Substitutions in a nanobody designed against peptidyl-tRNA hydrolase

The target is peptidyl-tRNA hydrolase from Bacteroidota: MANNEPKQVLVWRADLRNSNGQKVRTGKIAAQLAHASLGAILNYNLCDYTKLPTPVRQWLEGRFTKICVSVDSEHELLEIYNKAIQTGINVKLIKDAGLTEFNGVPTLTCLCLGPDYPSVIDPITSHLRLL

The starting nanobody, numbered sequentially along its chain, is: QVQLVESGGGLVQPGGSLRLSCAASRSTISDYTMGWYRQAPGKERESVASHSSYGETYYADSVKGRFTISRDNAKNTVYLQMNSLKPEDTAVYYCTTRDPNAAEESWGQGTQVTVSS

Predicted complex (target, then binder):
Amino acid sequence: MANNEPKQVLVWRADLRNSNGQKVRTGKIAAQLAHASLGAILNYNLCDYTKLPTPVRQWLEGRFTKICVSVDSEHELLEIYNKAIQTGINVKLIKDAGLTEFNGVPTLTCLCLGPDYPSVIDPITSHLRLL
Amino acid sequence: QVQLVESGGGLVQPGGSLRLSCAASRSTISDYTMGWYRQAPGKERESVASHSSYGETYYADSVKGRFTISRDNAKNTVYLQMNSLKPEDTAVYYCTTRDPNAAEESWGQGTQVTVSS
């Protein structure tokens, strides 16, 4: 009851390093996660608000709750993506062109799950570390 | 709650093909992720293929390149084209989805696929 508020869960690849071998800059991480959050919403047809799933409408009318977590590899990120597709959870996977941080190499960086109920998302993400 | 009915199963020789259909009623599936699961005798149920409402697909490694999931929103139907069938593909195949407004899944009754000489 008290914990049924829809949320997005954003998953970042914490193993990523820039071309200098350093962690990705905070501003780049923020921009990538913002892209994933918006991209997940854009999977829906926003021209007909009445057809949006209930948890999506609730999220849009509420606080935009987001939880950020991490994985340590592309493989782990893709496992989350595949589980979302298998279980009918809206997901947006982000591939960065790599032009600024990754030497022009296209790189899977993050994804967003939802918005959806915690009971639907948590089985996929509750074991992951907070970012 | 959406109702799902599978059809198109049967007996086929190794190397053959079948096309399964899953007709949905009581709801339009255009916004649903649709999936196919299978269960062979003595094995756990496994996900075979899934198709999201926005065009993304998942395939189990054991069927990649041989099976294709597709949908026809005008007919409210999802398909599983199964090519190059092997005896290991013998199973009951289930169509499944989750109502995006709810947490619970819907399943069809299943259709038997048998690949045998």

All structures and outcomes described here are predicted by computation, and none has been measured in an experiment.

The first variant, T57S+A103L, alters binder Thr57 in CDR2, which grazes target Ile85, and binder Ala103 in CDR3, which lies at the edge of target Ser119 and Val120. It ranks far worse than the starting design and yields no reliable binding pose. Leucine may be too bulky for this edge, although the effects of the two substitutions cannot be separated.

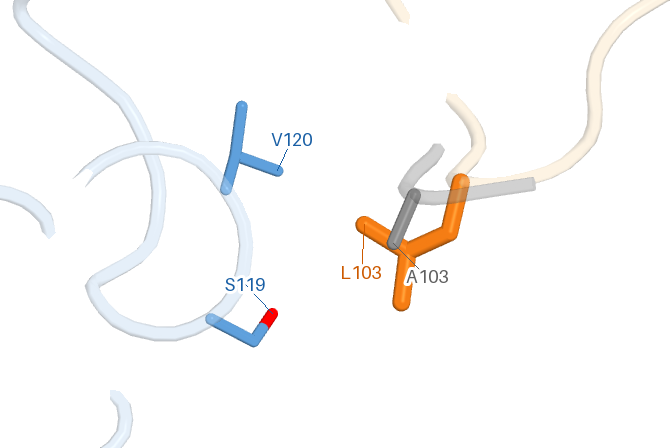
A103L is shown near target Ser119 and Val120, with the old side chain in gray, the new one in orange and target residues in blue. Each close-up shows one of several predicted models, with close polar atoms joined by dashes; the description keeps to bonds found in a majority of the models.

T33Y+A103P pairs a different substitution of Ala103 with one of CDR1 Thr33, which rests against target Gly88. This variant is predicted to bind more tightly and becomes the best design so far. Tyr33 covers target Gln86, Thr87 and Gly88 and hydrogen-bonds to the Gln86 backbone, while Pro103 sits against target Tyr117. Binder Tyr37 gains a hydrogen bond to the Gln86 backbone and binder Asn101 one to Tyr117, though binder Arg98 loses its bond to the Gly88 backbone. The aromatic ring plausibly fills space that threonine leaves open, and proline may steady CDR3, but neither is tested alone.

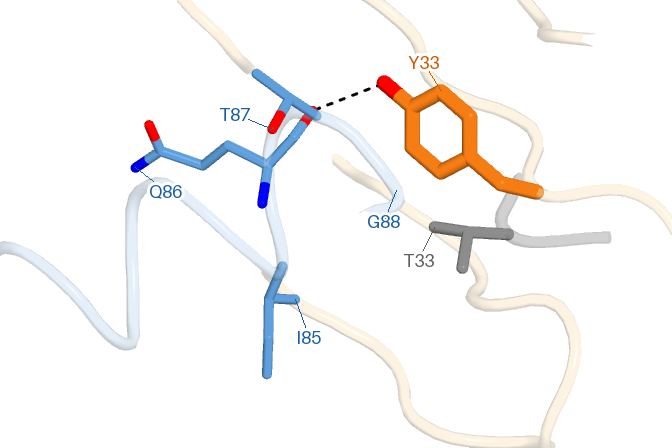
T33Y is shown with target Ile85, Gln86, Thr87 and Gly88.

In P100F, phenylalanine replaces the CDR3 proline that lies against target Pro53. The substitution is expected to hurt greatly, and no dependable complex emerges. Proline restricts the backbone and offers a compact nonpolar surface, so a large aromatic side chain may both loosen the loop and fit this site poorly.

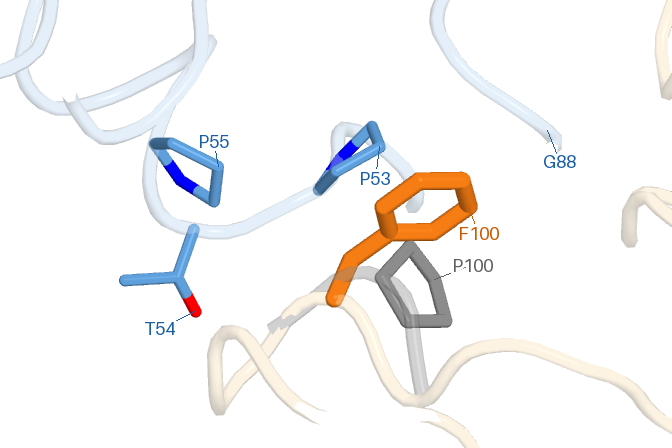
P100F is shown with target Pro53, Thr54, Pro55 and Gly88.

Y54F+E105Q removes the hydroxyl of CDR2 Tyr54, a residue that contacts target Asn43 and Asn90 and hydrogen-bonds to the Val91 backbone. It also neutralizes CDR3 Glu105, which has no persistent contact with the target. The variant ranks better, and both substitutions are carried forward. Phe54 gives up the hydrogen bond but keeps both asparagine contacts and adds target Tyr44, while Gln105 still makes no lasting contact. The ring seems to matter more than the hydroxyl, although the change in charge may also contribute.

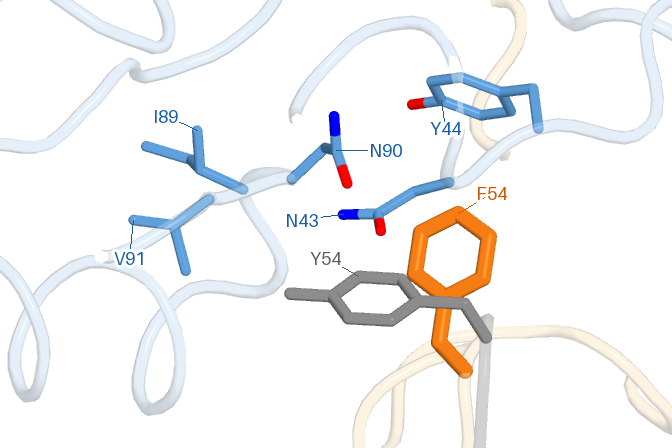
Y54F is shown with target Asn43, Tyr44, Asn90 and Val91.

Y33M+N101V replaces the tyrosine over target residues 86 to 88, along with CDR3 Asn101, which hydrogen-bonds to the side chain and backbone of target Thr54 and, through its own backbone, to Tyr117. Predicted binding is much weaker. Met33 retains only Thr87 and Gly88, Val101 merely brushes target Pro53 and Thr54, and binder Pro103 leaves Tyr117. Neither new side chain replaces the lost hydrogen bonds, which probably outweighs a new contact from binder Ser52 to Ile85 and the restored bond from binder Arg98 to Gly88.

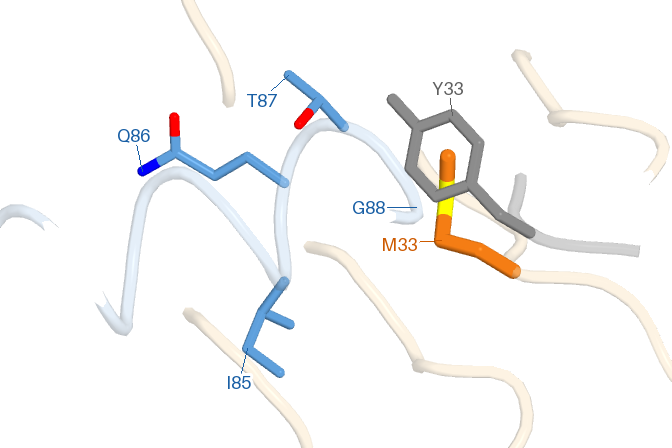
Y33M is shown with target Ile85, Gln86, Thr87 and Gly88.

Y33R+E56Y changes Tyr33 again, this time with CDR2 Glu56, the hydrogen-bond partner of target Tyr81. The pair ranks far below the best design so far. Arg33 reaches target Gln86 and Gly88 but loses Thr87 and the backbone hydrogen bond, and Tyr56 leans on target Ile85 without bonding to Tyr81. Trading two specific polar interactions for simple surface contact is a likely cause.

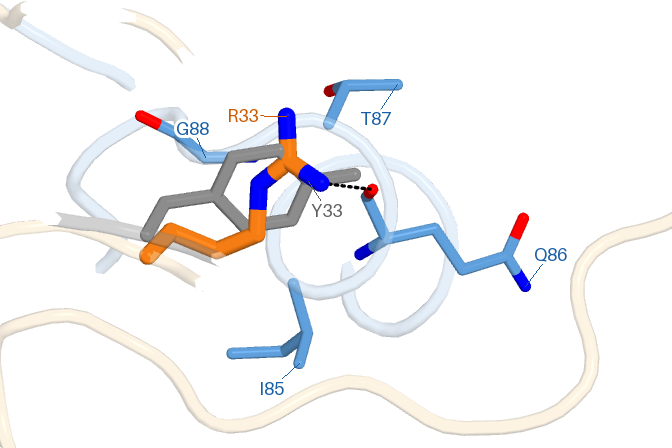
Y33R is shown with target Ile85, Gln86, Thr87 and Gly88.

E56W+N101Y puts aromatic residues in place of binder Glu56 and Asn101, which hydrogen-bond to target Tyr81 and Thr54, respectively. A large loss of affinity is predicted, and the nanobody cannot be placed with confidence. Both sites may need a smaller polar group, though either substitution could account for the result.

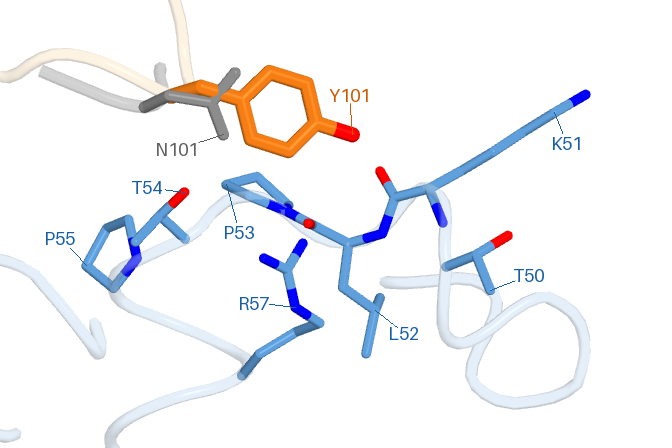
N101Y is shown near target Pro53, Thr54 and Pro55, with the variant laid onto the earlier design's pose.

In Y58H+P100R, the residues replaced are CDR2 Tyr58, which lies along target Asn82, Ile85 and Gln86 and hydrogen-bonds to Gln86, and binder Pro100, beside target Pro53. The combination is expected to hurt considerably. His58 bonds to Asn82 and keeps Ile85 but loses Gln86. Arg100 keeps Pro53 and reaches target Lys51, bonding to its backbone, while binder Asn101 loses its bond to Tyr117. The new interactions apparently do not make up for a smaller ring on the target helix and a less constrained CDR3.

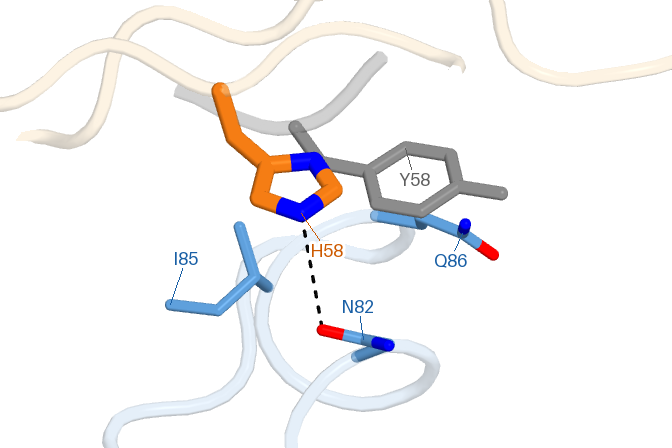
Y58H is shown with target Asn82, Ile85 and Gln86.

Y58I+R98E removes the same tyrosine ring and reverses the charge of CDR3 Arg98, which forms a salt bridge with target Asp116 and rests on Val120. The variant ranks far worse, with no trustworthy pose. Glutamate would probably be repelled by Asp116, and isoleucine cannot reproduce the tyrosine's hydrogen bond to Gln86.

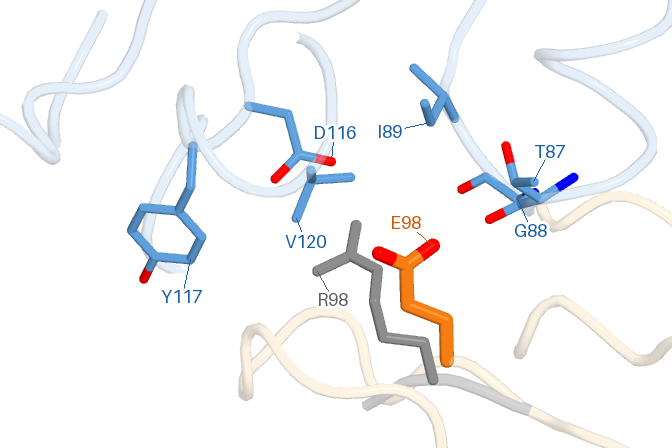
R98E is shown near target Asp116, Tyr117 and Val120, with the variant laid onto the earlier design's pose.

Y33M+S50Y exchanges binder Tyr33, with its bond to the target Gln86 backbone, and the small CDR2 Ser50, which touches target Ile85. This design is predicted to bind much more weakly. Met33 covers target residues 86 to 88 without the hydrogen bond, and Tyr50 contacts Gln86 instead of Ile85. Nearby binder residues shift: Tyr37 loses its bond to Gln86, Ser47 trades packing against Gln86 for a hydrogen bond, and Tyr58 leaves Asn82 and bonds to Tyr81. This rearrangement suggests that a ring at position 50 crowds its neighbors.

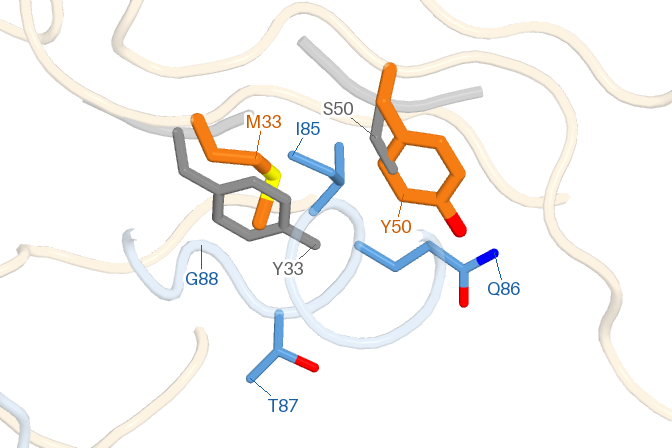
Y33M+S50Y is shown with target Ile85, Gln86, Thr87 and Gly88.

A102Y enlarges a CDR3 alanine that makes only glancing contact with target Tyr117. The substitution is expected to help, and the variant becomes the best design so far. Tyr102 touches Tyr117 just as lightly, so the contacts do not explain the gain.

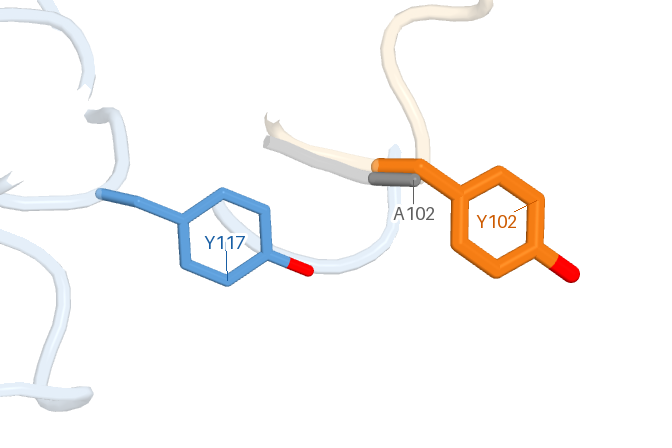
A102Y is shown with target Tyr117.

Y58T+Y102D replaces that new tyrosine, beside target Tyr117, and binder Tyr58, which spans target Asn82, Ile85 and Gln86. The result ranks far worse. Thr58 retains only Ile85, binder Glu56 loses a contact with that same residue, and Asp102 remains marginal to Tyr117. Reduced coverage of the helix is the most visible explanation, though the added negative charge may also play a part.

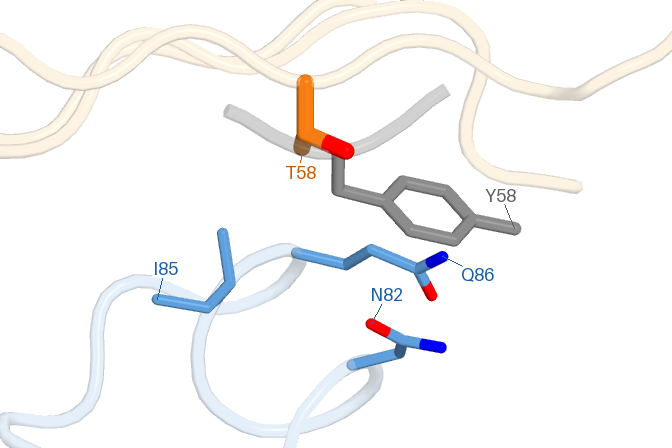
Y58T is shown with target Asn82, Ile85 and Gln86.

P100R+N101M alters the adjacent CDR3 residues that meet target Pro53 and Thr54. Much weaker binding is predicted. Arg100 contacts target Lys51 and Pro53 and hydrogen-bonds to the backbones of Thr50, Lys51 and Thr54, whereas Met101 has no hydrogen bonds and scarcely reaches Thr54. Binder Phe54 gains target Val91 and binder Arg98 regains Gly88, while binder Glu56 loses Ile85. The added contacts seem not to compensate for the proline's rigidity and the asparagine's well-placed amide.

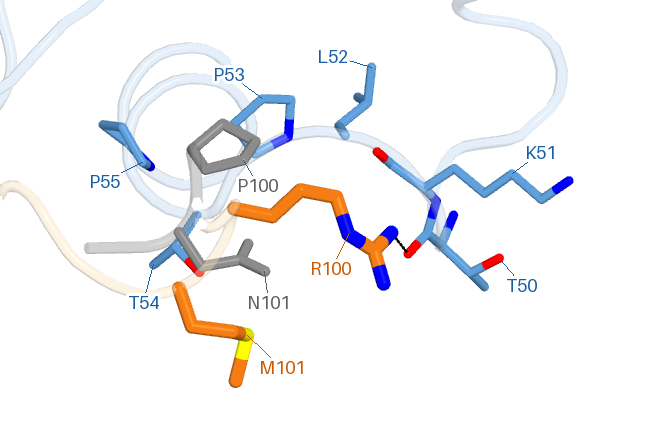
P100R+N101M is shown with target Thr50, Lys51, Pro53 and Thr54.

S50Y+P103R introduces large side chains at binder Ser50, next to target Ile85, and binder Pro103, against target Tyr117. Together they are expected to hurt severely, and the binding pose becomes uncertain. Crowding at position 50 would agree with the earlier S50Y variant, but losing the proline could also disturb CDR3.

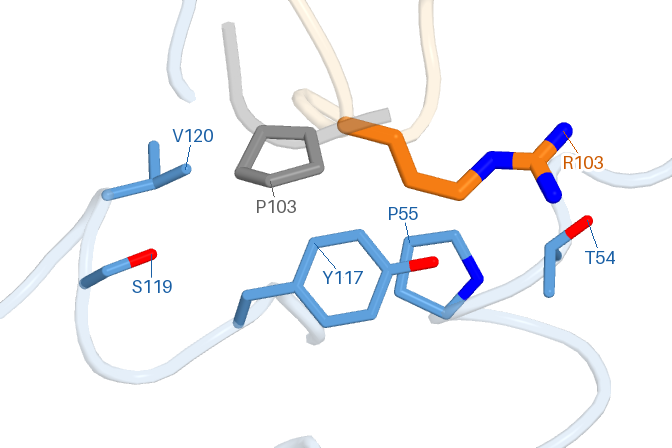
P103R is shown near target Tyr117, Ser119 and Val120, with the variant laid onto the earlier design's pose.

Y33H+P100M places a smaller ring over target residues 86 to 88 and a flexible chain where binder Pro100 meets target Pro53. It ranks worse, though by less than the other variants that replace Tyr33. His33 hydrogen-bonds to the backbones of target Ile85 and Gln86 but loses Thr87, Met100 keeps Pro53, and binder Arg98 again bonds to Gly88. Histidine may preserve part of the tyrosine's role by combining a ring with a hydrogen-bond donor.

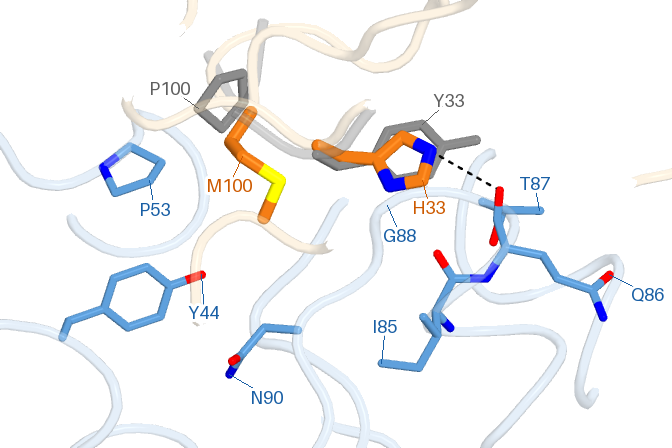
Y33H+P100M is shown with target Pro53, Ile85, Gln86, Thr87 and Gly88.

R98S shortens the binder arginine that pairs with target Asp116 and lies on Val120. On its own, this substitution is predicted to weaken binding greatly and leaves no credible pose. Serine has neither the charge nor the reach of arginine, so the result suggests that these interactions anchor CDR3 and that repulsion is not needed to explain the outcome of Y58I+R98E.

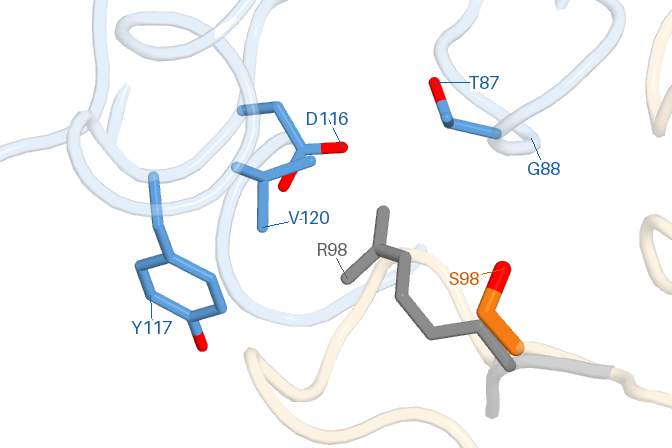
R98S is shown near target Asp116, Tyr117 and Val120, with the variant laid onto the earlier design's pose.

P100L+Y102F changes binder Pro100, against target Pro53, and removes the hydroxyl from binder Tyr102, at the fringe of target Tyr117. The variant ranks worse and is not kept. Leu100 and Phe102 touch the same residues as their predecessors, so the contacts offer no explanation, although greater loop flexibility would fit the other replacements of Pro100.

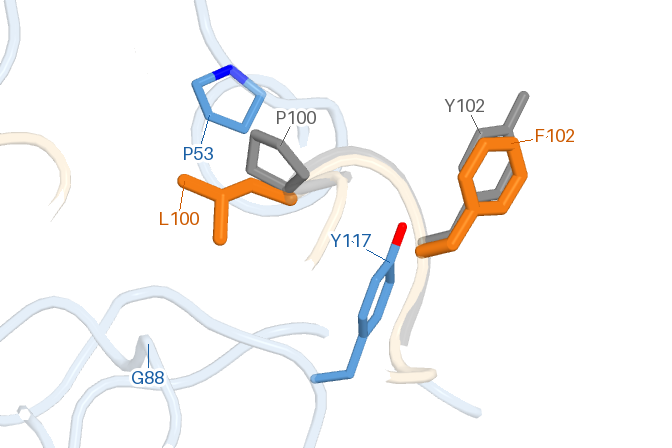
P100L+Y102F is shown with target Pro53, Gly88 and Tyr117.

The best design overall carries T33Y+Y54F+A102Y+A103P+E105Q, ranks far better than the start and has a confidently predicted interface. Its sequence is: QVQLVESGGGLVQPGGSLRLSCAASRSTISDYYMGWYRQAPGKERESVASHSSFGETYYADSVKGRFTISRDNAKNTVYLQMNSLKPEDTAVYYCTTRDPNYPEQSWGQGTQVTVSS

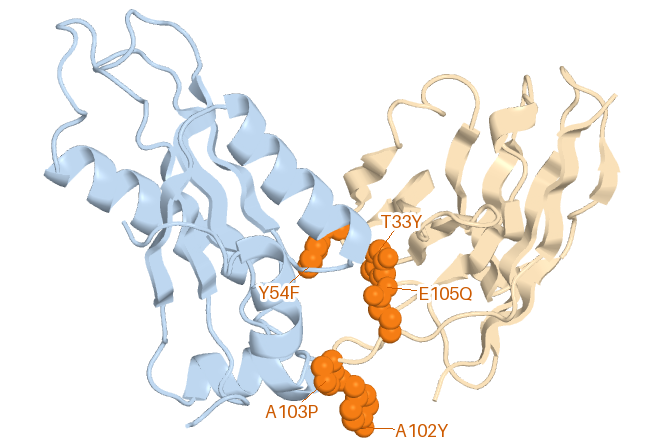
The final complex is shown with the target in pale blue, the binder in pale orange and the side chains that differ from the start as orange spheres.

Against this target, the predictions favor aromatic residues that can also hydrogen-bond along the stretch from Asn82 to Gly88. Binder Tyr33 and Tyr58 fill this role, both bonding to target Gln86, supported by framework Tyr37 and Ser47, a small residue at position 50 and a glutamate at 56 that bonds to target Tyr81. Phenylalanine at binder position 54 suits the patch formed by target Asn43, Tyr44 and Asn90. In CDR3, they favor arginine at 98 for target Asp116, asparagine at 101 for target Thr54, and prolines at 100 and 103 against target Pro53 and Tyr117. Tyrosine at 102 is preferred to alanine for reasons that remain unclear.

The predictions argue against removing the charge at binder position 98, replacing Pro100, shrinking Tyr58, adding bulk at 50, or giving up the hydrogen bonds at 33, 56 and 101. Single substitutions support the first two cautions, while the rest come from paired changes and are less certain. Gaining new contacts does not by itself improve predicted binding when these established interactions are lost.